The target was a bacterial C_GCAxxG_C_C family protein.

Target sequence: MSDPIQLATDRFEQGYSCSQSLLTAFAPQFGLAEEFAIKITSPFGGGIARQGETCGAVTGALMVLGLKFGPNMGESNDTIYQLSQDFLCRFQEQHTFIKCKQLINFDLSQPDELIAAREANVFKQTCPLLVKTAAGIVQSMLVSRS

Starting minibinder sequence: SLEDEIDAEIERRIRALNEELRQLQEELRENQEAGDRRRAREIRQLLREIDDRVEELRELRRKVRAAKAARENQ

Every structure and binding effect described here was predicted by computation, not measured.

The first design, L21F in the binder's helix 1, was computed to be strongly favorable relative to the starting sequence. L21 had only grazed target N105, whereas the phenyl ring lay against both F97 and N105, probably filling space that leucine left open. Binder N18 traded packing against target N105 for a further hydrogen bond to it and contact with F106. Binder Q25 gained a hydrogen bond to the target's L103 backbone, while binder L47 lost touch with target T96. This design became the template.

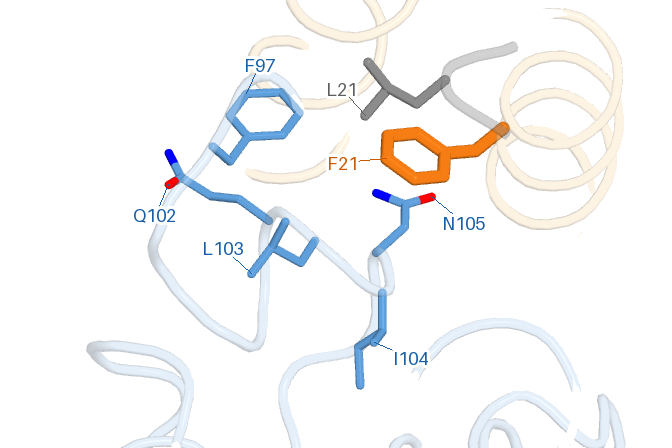
L21F with target F97, Q102, L103, I104 and N105, showing the old side chain in gray, the new in orange and target residues in blue. Dashes in these pictures mark polar contacts in a single prediction; some don't hold up in repeat predictions, and the text doesn't count them.

Replacement N18I, also in helix 1, was computed to be highly unfavorable against that template. The asparagine had hydrogen-bonded to target N105, including its backbone, and rested against F106. With isoleucine, no reliable binding arrangement emerged, plausibly because its side chain cannot hydrogen-bond to this loop. N18 was kept.

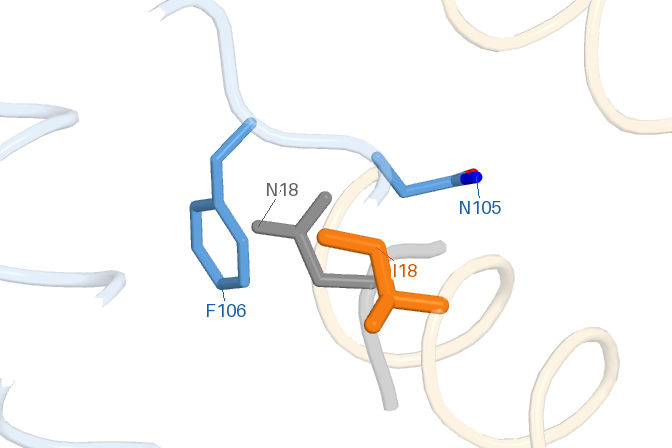
N18I beside target N105 and F106.

In helix 2, E55D was computed to be neutral. The shorter acid gave up the salt bridge to target K101 and found no lasting partner, suggesting that this ion pair contributed little. The template stood.

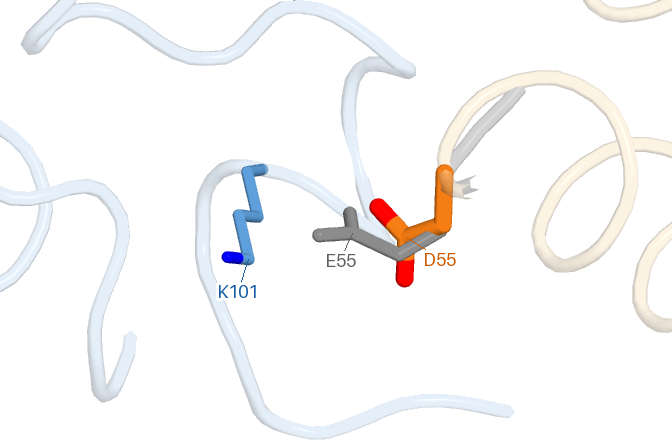
E55D beside target K101.

The design carrying R44Q was computed to be favorable. In the template, this helix 2 arginine had simply leaned on target T96. Glutamine preserved that contact and added hydrogen bonds to T96 and the E93 backbone, so its shorter amide side chain seemed better matched to these polar groups. The design, with F21 and Q44, became the template.

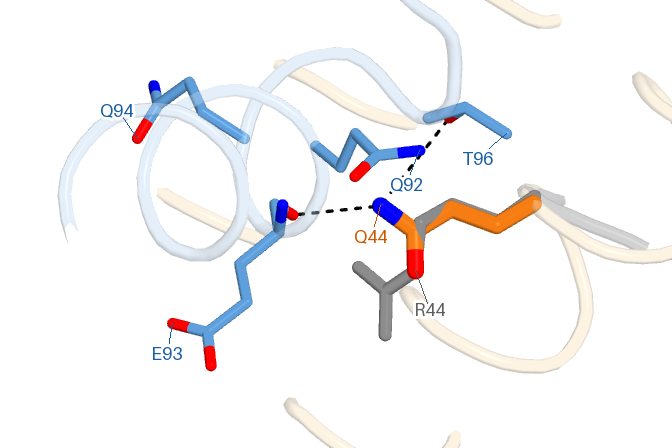
R44Q with target Q92, E93, Q94 and T96.

I50V made no appreciable computed difference. The helix 2 isoleucine had just brushed target N105, and the smaller valine had no persistent contact, so there was apparently little to lose. I50 stayed.

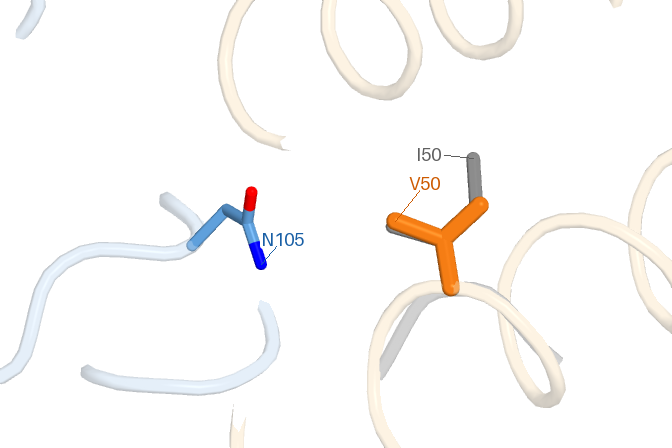
I50V near target N105.

For R29V in helix 1, the computed effect was also neutral. Arginine had lain against target L129, a contact that valine did not sustain and that appeared dispensable. The replacement was not carried forward.

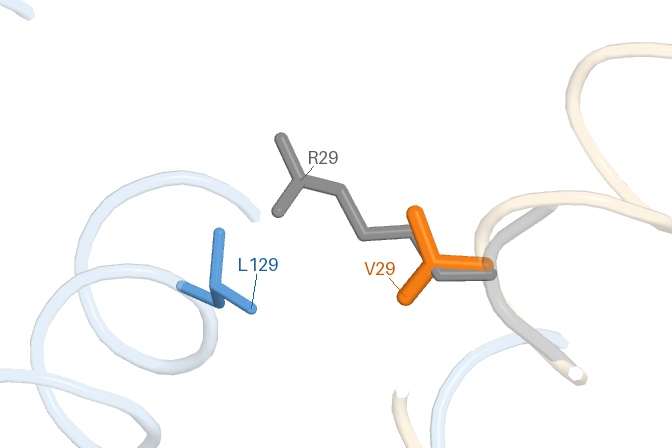
R29V near target L129.

L47Y was computed to be markedly unfavorable, and the template kept leucine. In helix 2, L47 had sat against target F97, and tyrosine touched T96 as well. However, binder Q44 lost its hydrogen bond and packing with target T96, and binder Q32 lost its hydrogen bond to the target's Q94 backbone. The bulky ring may have pushed these partners apart.

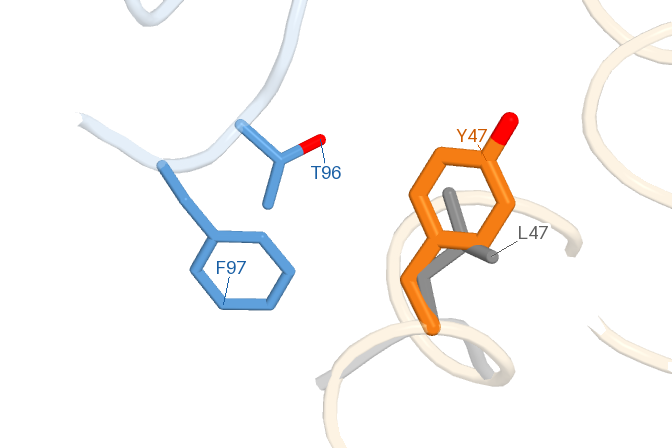
L47Y with target T96 and F97.

The next design, D51S in helix 2, was computed to be level with the template and was not adopted. Aspartate had contacted target F97 and Q102, hydrogen-bonding to the latter. Serine retained only the F97 contact, implying that the link to Q102 brought little net benefit.

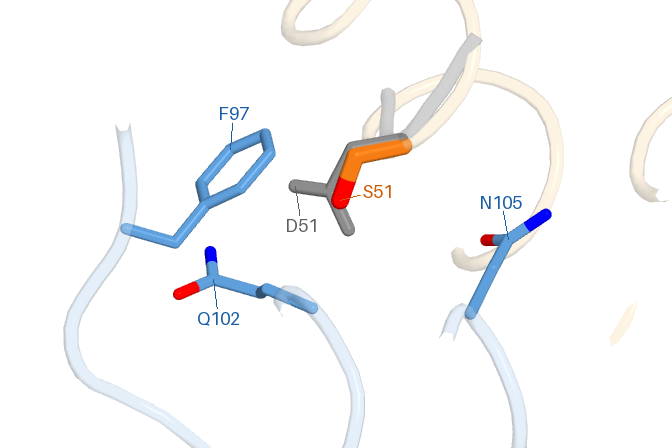
D51S with target F97, Q102 and N105.

N18R was computed to be neither favorable nor unfavorable, so N18 remained. Like asparagine, arginine hydrogen-bonded to the target's N105 backbone and touched F106. It exchanged the other N105 hydrogen bond for packing and added a salt bridge to target E113. Set beside N18I, this suggested that the position needed a donor for the loop backbone more than a particular shape.

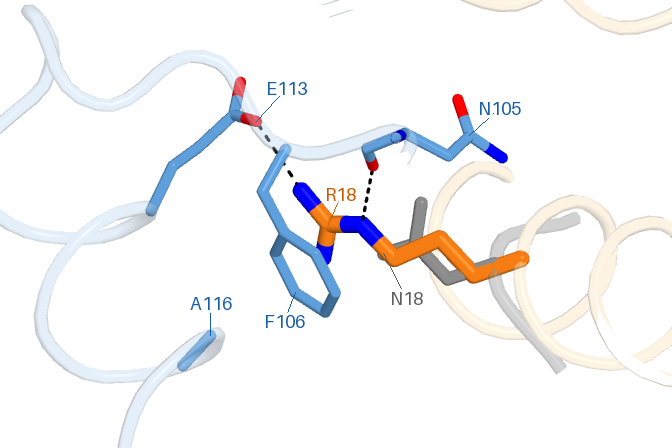
N18R with target N105, F106, E113 and A116.

A large unfavorable effect was computed for V54L in helix 2. Valine and leucine alike made only glancing contact with target N105, but neighboring interactions changed. Binder N18 lost its hydrogen bond to the target's N105 backbone and its contact with F106, and binder R58 came away from target D107. The longer side chain may have disturbed how the helices seated against this loop. V54 was retained.

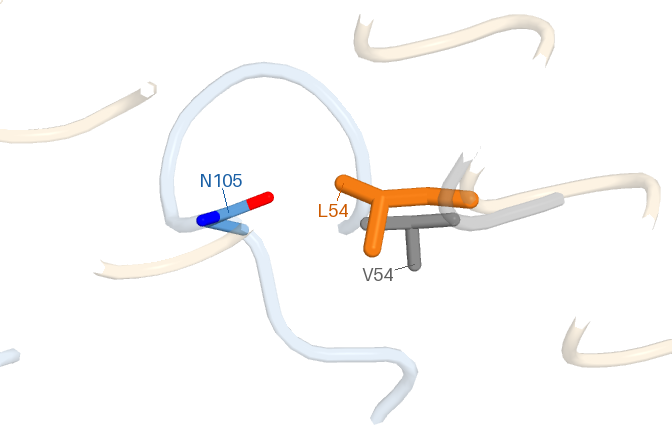
V54L near target N105.

L17Y left predicted binding essentially unchanged, and the template stood. Either side chain at this helix 1 position merely skimmed target N105, so the ring added no substantial contact.

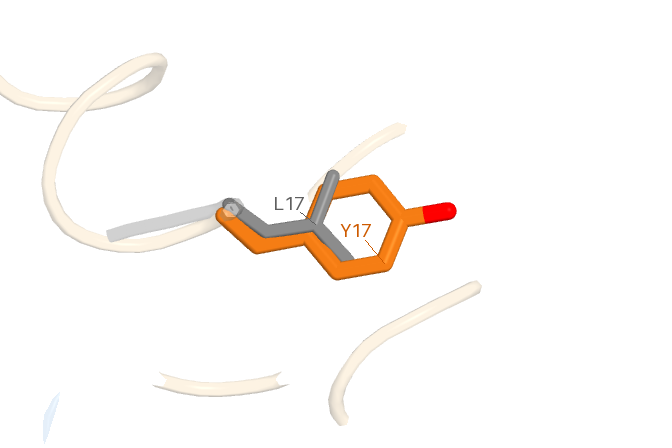
L17Y, with no target residue close enough to draw.

Replacement F21H was computed to be strongly unfavorable. Histidine still touched target N105, reached I104 and hydrogen-bonded to the Q102 backbone, but it lost F97. The backbone of binder L17 gained a hydrogen bond to target N105, while binder Q25 lost its bond to the target's L103 backbone. Since leucine had also missed F97, a large nonpolar ring meeting that target residue probably mattered more than added polar contacts. F21 stayed.

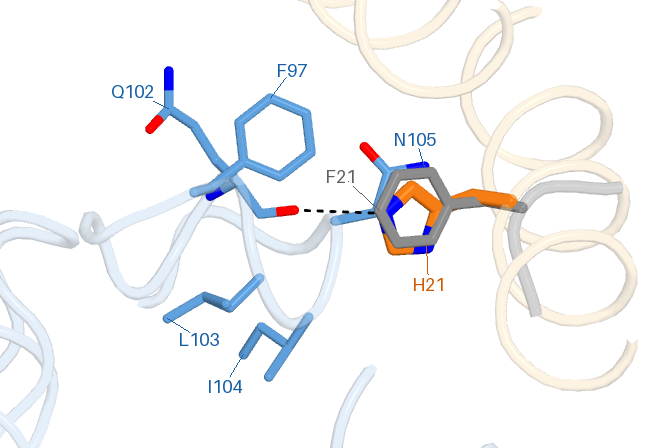
F21H with target F97, Q102, L103, I104 and N105.

Reversing a helix 2 charge with R53E was computed to be neutral. Consistent with this, neither side chain engaged the target in a sustained way. The template was unchanged.

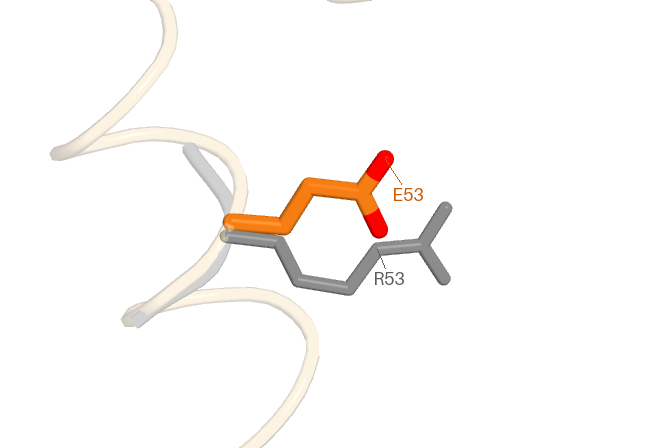
R53E, with no target residue within drawing range.

R48L, in the same helix, was computed to be about equivalent to the template and was set aside. Leucine rested on target T96 and F97 just as arginine had, which suggested that arginine served here through its hydrocarbon stem rather than its charge.

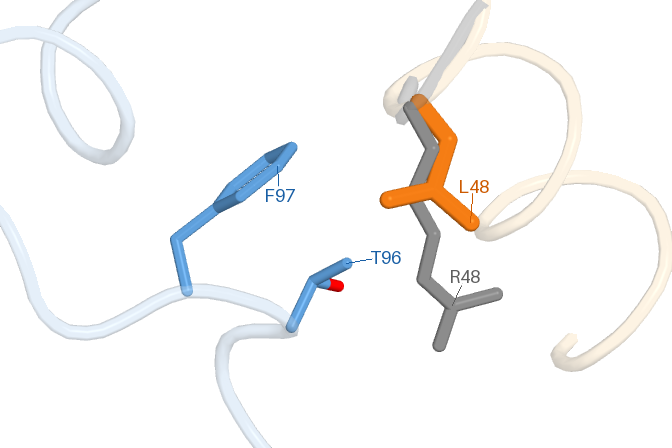
R48L with target T96 and F97.

A favorable effect was computed for E11F in helix 1. Glutamate had placed a negative charge near target D112. Phenylalanine removed that likely repulsion and settled against D112 and E113, though this design could not separate the two contributions. Elsewhere, binder R65 gained a hydrogen bond to target Q110, binder R61 lost its salt bridge to target E113, and binder D7 came near the like-charged target D112. The design became the template, carrying F11, F21 and Q44.

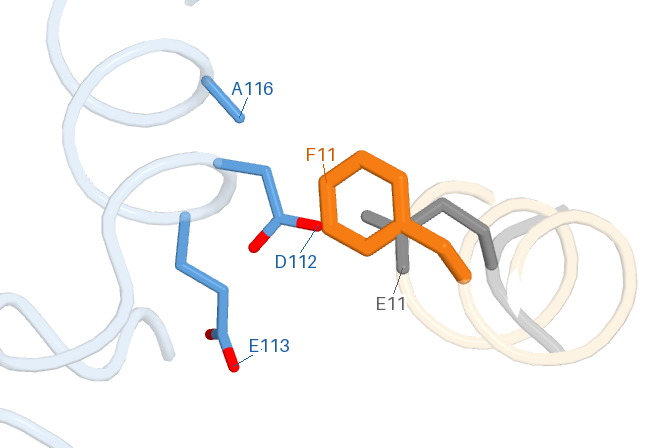
E11F with target D112, E113 and A116.

R48G was computed to be severely unfavorable and was dropped. Arginine had covered target T96 and F97, but the glycine design could not be placed on the target with any certainty. Given that leucine had been tolerated, the likely causes were the missing side-chain surface and glycine's tendency to loosen a helix.

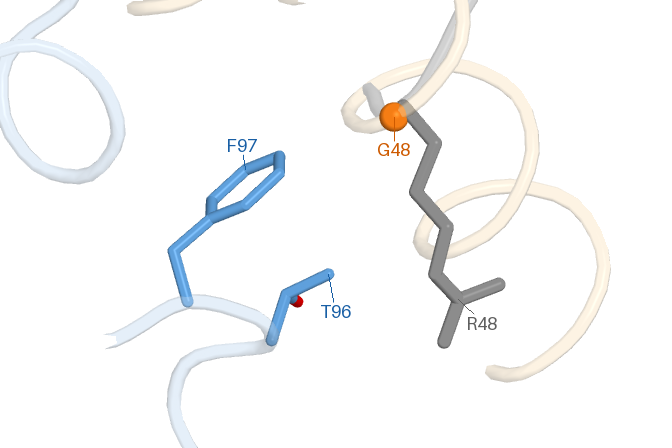
R48G laid onto the template's pose, with target T96 and F97.

The design with E59Q in helix 2 was computed to be highly unfavorable, so E59 stayed. Neither residue held a contact with the target, although binder Q44, several turns away, lost its hydrogen bond and packing with target T96. The contacts at position 59 did not explain this result.

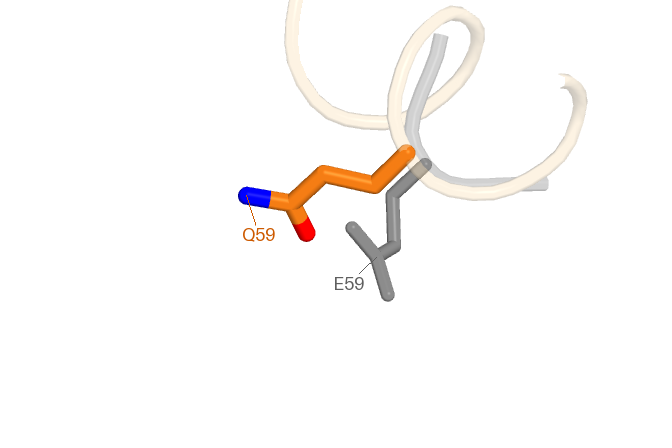
E59Q, with no target residue near enough to show.

For L47F, the computed effect was strongly unfavorable, and leucine was kept. Phenylalanine met target F97 as leucine had, but binder Q32 lost its hydrogen bond to the target's Q94 backbone, and binder Q44 lost its hold on target T96. Tyrosine had brought the same losses, pointing to aromatic bulk rather than the hydroxyl as the probable cause.

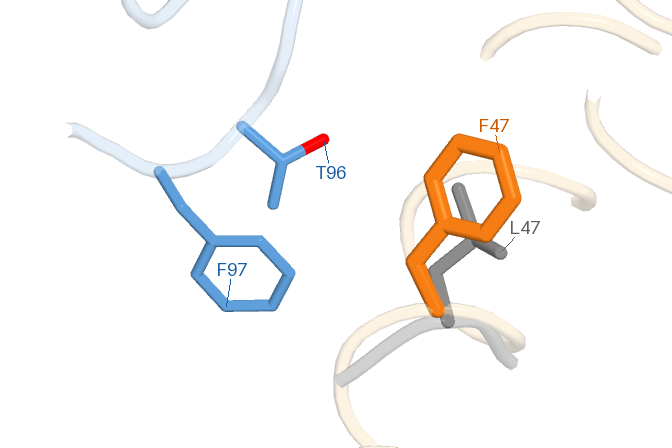
L47F with target T96 and F97.

The best design overall combined E11F, L21F and R44Q. It was computed to be far more favorable than the start, and its interface was predicted with confidence.

Final sequence: SLEDEIDAEIFRRIRALNEEFRQLQEELRENQEAGDRRRAREIQQLLREIDDRVEELRELRRKVRAAKAARENQ

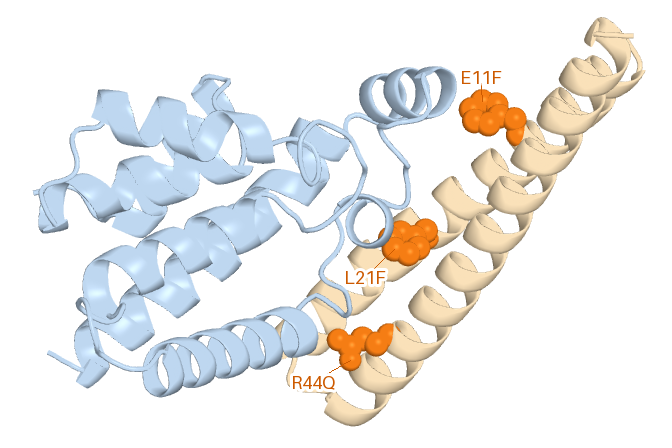
The whole final complex, with the target in pale blue, the binder in pale orange and side chains that differ from the start as orange spheres.

The predictions favored a binder that surrounded target F97 with well-fitted nonpolar surface: phenylalanine at 21, leucine at 47, and arginine or leucine at 48. Around that patch they favored hydrogen-bonding side chains, namely asparagine or arginine at binder 18 for the target's N105 backbone, and glutamine at binder 44 for target T96 and the E93 backbone. Binder Q25 and Q32 also bonded to target backbone, but were never varied. Near the target's acidic D112 and E113, phenylalanine was preferred to glutamate at binder 11, while binder R58, R61 and R65 supplied salt bridges whose worth went untested.

The replacements tried at binder 17, 29, 50, 51, 53 and 55 mattered little. The predictions argued against aromatic rings at 47, leucine at 54, glycine at 48, isoleucine at 18, histidine or leucine at 21 and, for unclear reasons, glutamine at 59. Overall, they favored side chains that added contact while leaving the binder's hydrogen bonds to the target backbone in place.